Substitutions in a minibinder against a MacB-like periplasmic core domain

The target was a bacterial MacB-like periplasmic core domain-containing protein.

Target sequence: MGAVSPNITWTKVDVLTTYQRLTAEIQIRGRLRETMNDSEPLFHLRNVSAEPLLPGAVQLNGVPEGLFNKAAVCGIRTIDAEAPLPDQPEVIRRYAMFQATTFMVTGAAEFPKATEPKMHGELLMRGRFFPMVDVTVTIIGVVGKGWTQPTIWVNRDQMLGLYLG

Starting binder sequence: KKREFLSTEEEKEKFKKNMKELLRYMIKKKYKENNGNSKEDMEENIKISEKRIDEMFEKLDKQ

All structures and binding outcomes described here were predicted by computation, and none was measured.

1. R52->W, in the binder's second helix, weakened predicted binding. The arginine had lain against target T136 and G146 and hydrogen-bonded to the backbone of G144 and K145. With tryptophan, the binder could not be placed reliably on the target. A rigid indole probably could not reproduce the reach and hydrogen bonding of arginine. The starting sequence remained the working design.

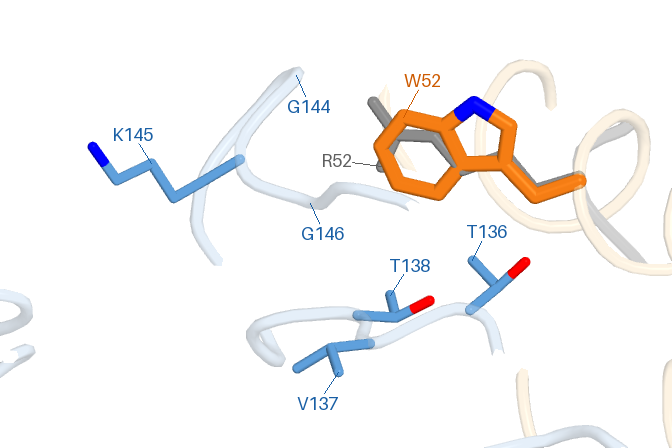
R52->W beside target T136, G144, K145 and G146, with the old side chain gray, the new one orange and target residues blue. These views use one predicted model apiece and draw its polar contacts as dashes; the text goes by what most predictions agree on, which may be fewer bonds.

2. By the model's reckoning, the L60->F candidate bound about as well as the working design. Near the end of the second helix, leucine had touched target Y95, G107, A108 and D134. Phenylalanine kept Y95 and A108 but exchanged the others for R93 and R94, while binder M56 also reached Y95. The gains and losses apparently balanced, and leucine stayed.

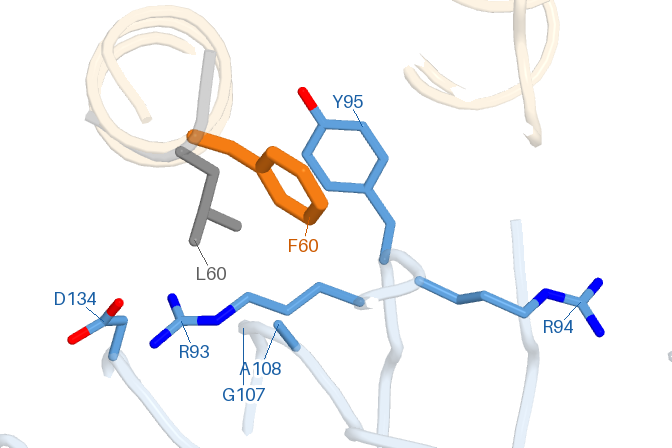
L60->F with target R93, R94, Y95, G107, A108 and D134.

3. The computed effect of F57->L on binding was detrimental. Binder F57, in the second helix, had rested against target Y95, and the leucine candidate gave no dependable complex. Leucine is also hydrophobic, so the contact may have needed the size or flat face of an aromatic ring. The substitution was dropped.

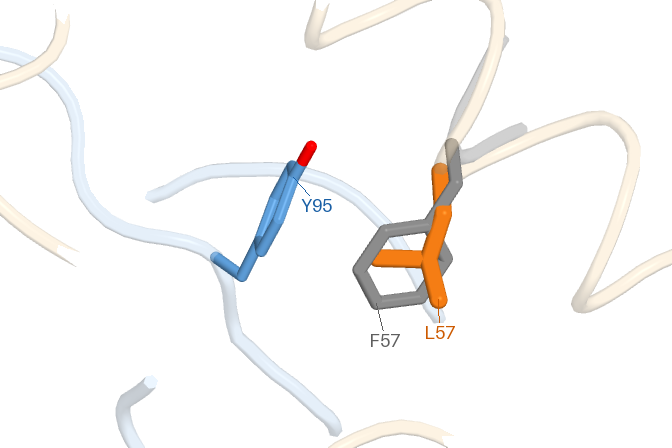
F57->L beside target Y95.

4. Per the model, N37->D probably did little to alter affinity for the target. This residue, in the loop between the binder's helices, only grazed target G141, whether as asparagine or as aspartate. The added negative charge seemed to have little to interact with, and the working design kept N37.

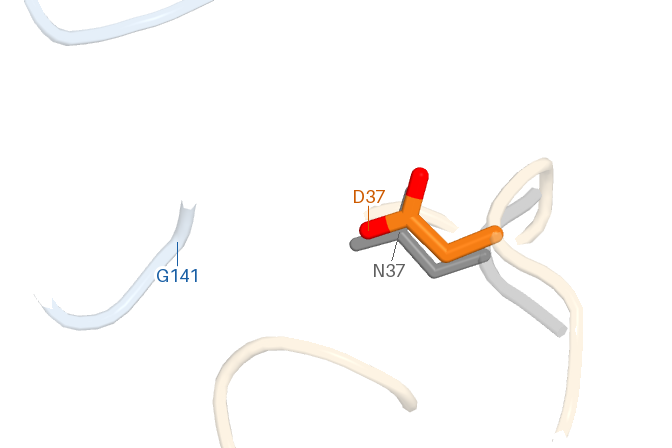
N37->D near target G141.

5. With L22->E, the resulting candidate was predicted to bind more loosely than the working design. Leucine had projected from the first helix into a patch formed by target M97, Q99, M104 and Y163. No convincing bound arrangement emerged for glutamate, plausibly because burying a carboxylate in these largely nonpolar surroundings is costly. Leucine was retained.

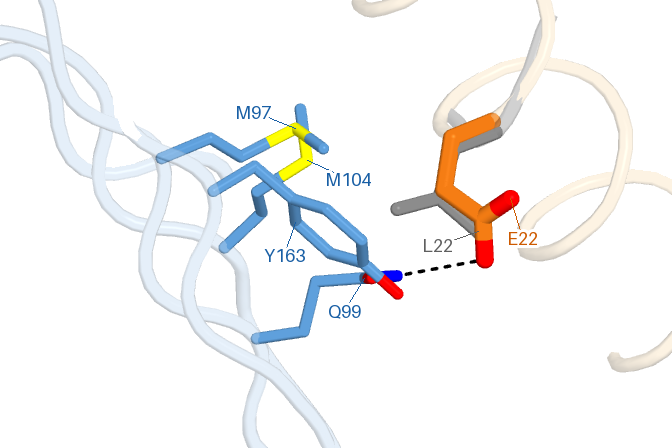
L22->E among target M97, Q99, M104 and Y163.

6. L23->G weakened modelled binding. This first-helix leucine had leaned on target M104, and without it the binder's position became uncertain. Glycine both removes a hydrophobic side chain and tends to destabilize a helix, so either effect could have been responsible. The candidate was set aside.

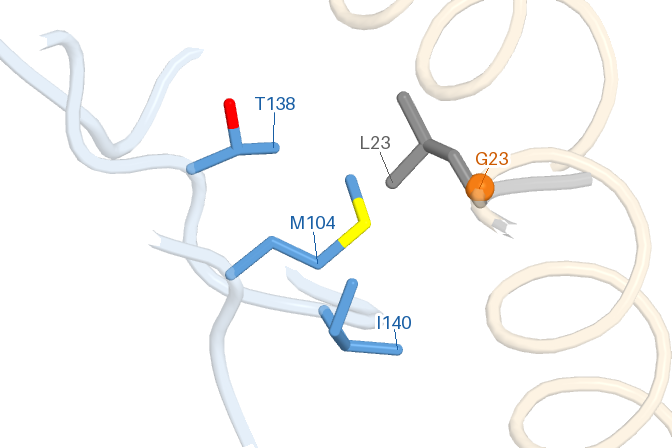
L23->G with target M104, T138 and I140.

7. By the model's reckoning, the R3->Y candidate was a far stronger binder than the working design. In the binder's N-terminal loop, arginine had touched target Y95, whereas tyrosine lay against target R93. Its neighbors rearranged too: binder E4 gained a backbone-to-backbone hydrogen bond with R93, and binder F5 left target I92, P117 and H120 for R93 and Y95. Replacing a positive charge with an aromatic ring near target R93 and R94 may have let the loop settle along that strand. This candidate became the working design.

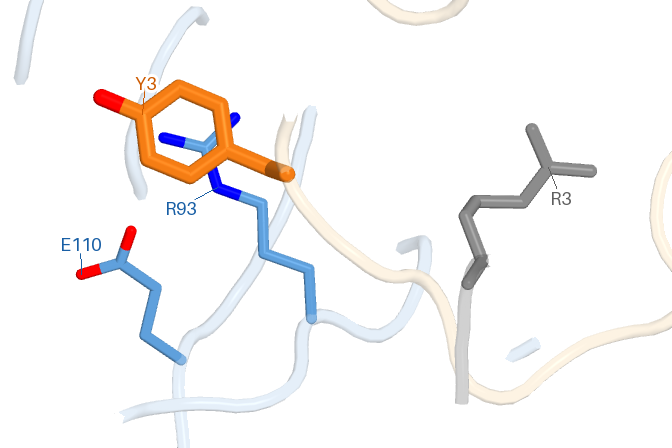
R3->Y with target R93 and E110, the old binder superimposed on the new pose.

8. The predicted effect of L6->E on binding was unfavorable. In the rearranged loop, binder L6 had contacted target I92, R94 and P117, with a main-chain hydrogen bond to R93. Glutamate preserved all of this except the P117 contact. Despite the nearby arginines, the site appeared to prefer a nonpolar side chain, and leucine stayed.

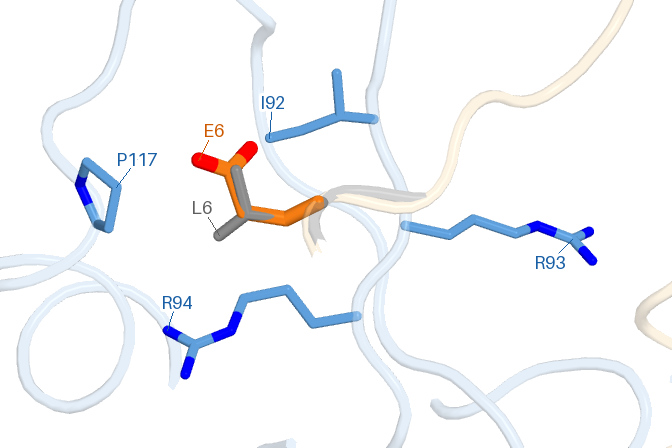
L6->E with target I92, R93, R94 and P117.

9. Per the model, I48->H probably lowered affinity a great deal. The isoleucine, in the second helix, had sat against target G144, and histidine left the complex without a trustworthy structure. Glycine lets a partner approach the backbone closely, and a polar ring may have fitted that space poorly. The working design was unchanged.

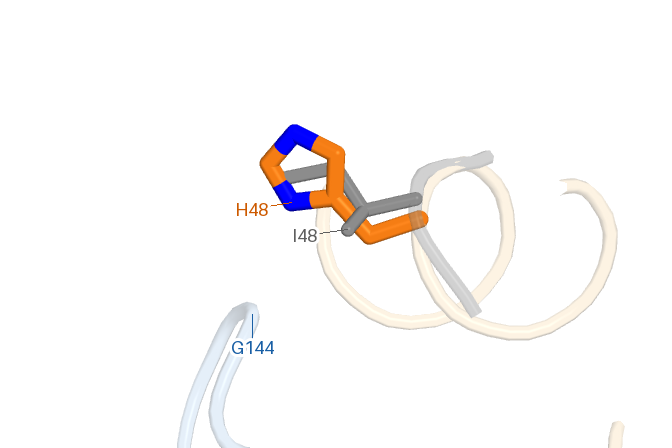
I48->H beside target G144.

10. The candidate carrying E44->S was expected to be a looser binder than the working design. Glutamate in the second helix had rested on target V143, which serine scarcely reached. The methylene groups of a charged side chain can supply useful nonpolar contact, and that was probably what the shorter residue lacked. E44 was kept.

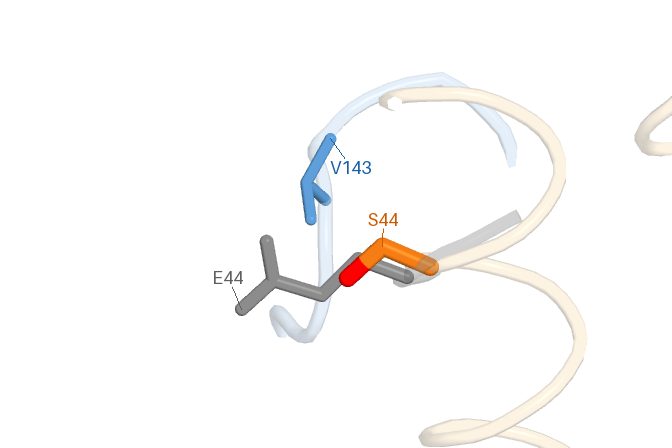
E44->S beside target V143.

11. L22->P greatly weakened predicted binding. Leucine had still occupied the patch of target M97, Q99, M104 and Y163, and with proline no reliable binding mode was found. Like glutamate earlier, proline took away the long hydrophobic side chain. Lacking a backbone amide hydrogen, it probably also distorted the first helix. It was not carried forward.

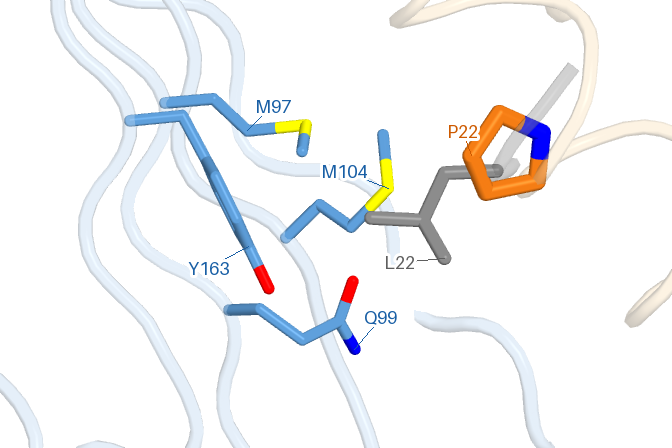
L22->P among target M97, Q99, M104 and Y163.

12. As the model had it, the F57->I candidate was a much weaker binder than the working design. The phenyl ring against target Y95 was again removed, and again the binder's placement was unresolved. The leucine and isoleucine results together suggested that an aliphatic group could not stand in for the ring, so F57 remained.

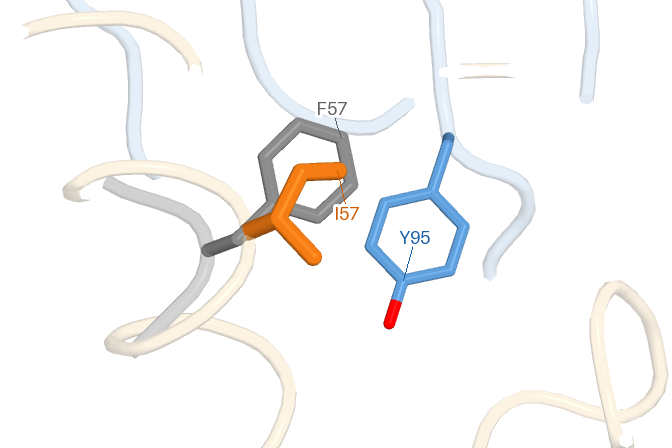
F57->I beside target Y95.

13. The modelled effect of K59->R on binding was favorable. Lysine, late in the second helix, had made no consistent contact with the target. Arginine hydrogen-bonded to target T136 and the backbone of D134, and also touched T148. Since the charge was unchanged, the gain likely came from the reach and hydrogen-bonding geometry of the guanidinium group. The substitution joined R3->Y in the working design.

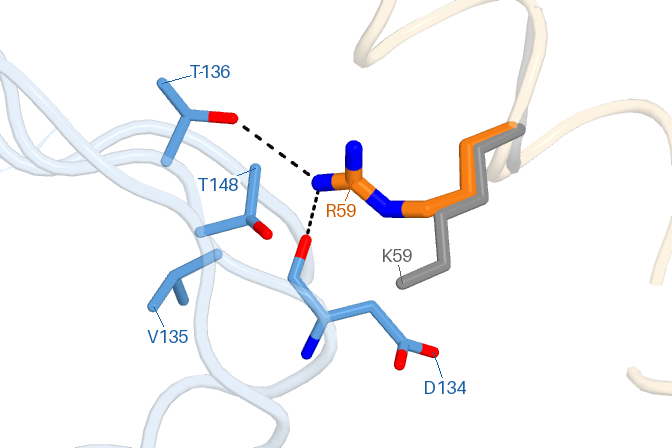
K59->R with target D134, V135, T136 and T148.

14. According to the model, F15->W probably reduced affinity for the target. This first-helix phenylalanine had nestled among target Y95, A96, Y163, L164 and G165, and tryptophan kept all but Y163. The N-terminal loop also shifted. Binder E4 lost its backbone hydrogen bond to target R93 and its salt bridge to K113, binder F5 exchanged R93 for target P117 and H120, and binder L6 picked up Y95. The larger ring seemed to push the loop partway back to its starting arrangement, and it was not adopted.

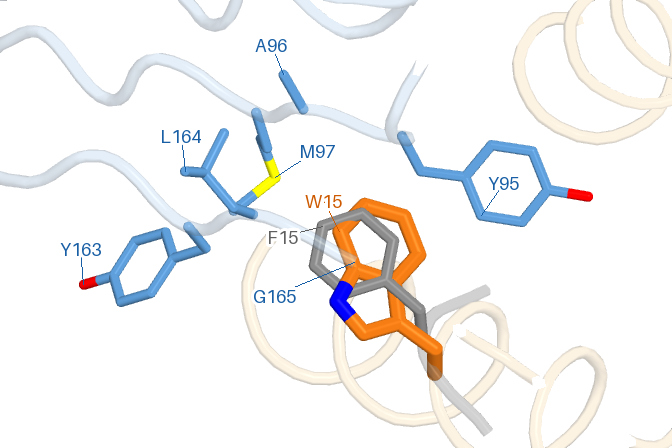
F15->W with target Y95, A96, M97, Y163, L164 and G165.

15. With N45->L, the resulting candidate was computed to bind far more loosely than the working design. From the second helix, asparagine had hydrogen-bonded to the backbone of target I140 and G144 while touching V143. Leucine retained only the V143 contact, and binder E44 lost its own contact with that valine. The amide probably anchored this target loop in a way that a similarly sized hydrocarbon could not. N45 stayed.

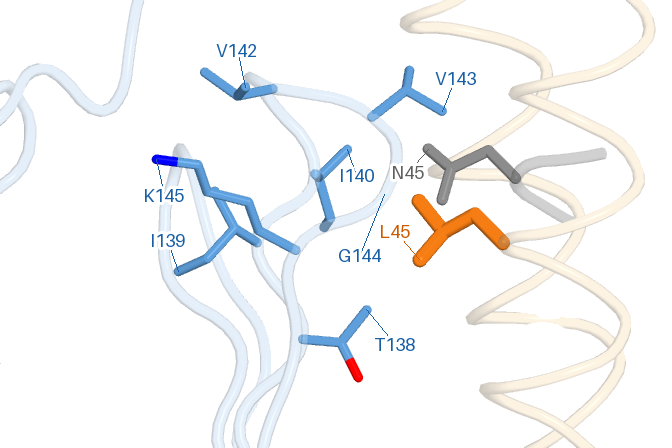
N45->L with target I140, V142, V143, G144 and K145.

16. F5->W improved predicted binding. In the N-terminal loop, tryptophan met the same target residues as phenylalanine had: R93, R94, Y95 and A108. Elsewhere, binder E4 gained target I92 and binder F15 gained target M97, while binder L22 lost target Y163 and binder D61 lost its hydrogen bond to Y95. The broader ring may have covered the site more fully, though these mixed changes did not clearly explain the gain. The substitution was kept.

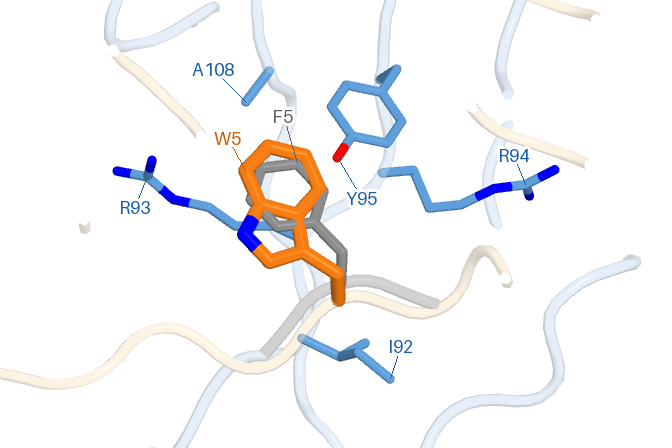
F5->W with target I92, R93, R94, Y95 and A108.

The best design overall combined R3->Y, F5->W and K59->R. It was predicted to bind far better than the starting sequence, and its interface was modelled with confidence.

Final binder sequence: KKYEWLSTEEEKEKFKKNMKELLRYMIKKKYKENNGNSKEDMEENIKISEKRIDEMFERLDKQ

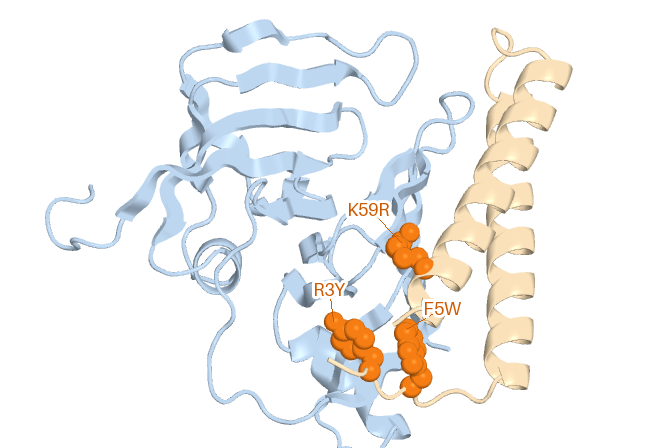
The whole final complex, with the target pale blue, the binder pale orange and the side chains that differ from the start as orange spheres.

Against this target, the predictions favored an N-terminal loop running along the target strand from I92 to Y95, with binder E4 and L6 hydrogen-bonded to the backbone of target R93. That loop did best with tyrosine at position 3, tryptophan at 5 and nonpolar leucine at 6. Around target Y95, they favored phenylalanine at binder positions 15 and 57, the former apparently limited in size and the latter needing its ring.

Along the helices, the predictions favored leucines at binder positions 22 and 23 for the patch around target M97 and M104, isoleucine at 48 against target G144, and a side chain at 44 long enough to reach target V143. Exposed target backbone was best met by hydrogen-bond donors: binder N45 for I140 and G144, binder R52 for G144, and binder R59 for D134.

The changes to avoid in the binder, on these predictions, were glutamate at 6 or 22, proline at 22, glycine at 23, aliphatic replacements at 57, serine at 44, leucine in place of the amide at 45, histidine at 48, and tryptophan at 15 or 52.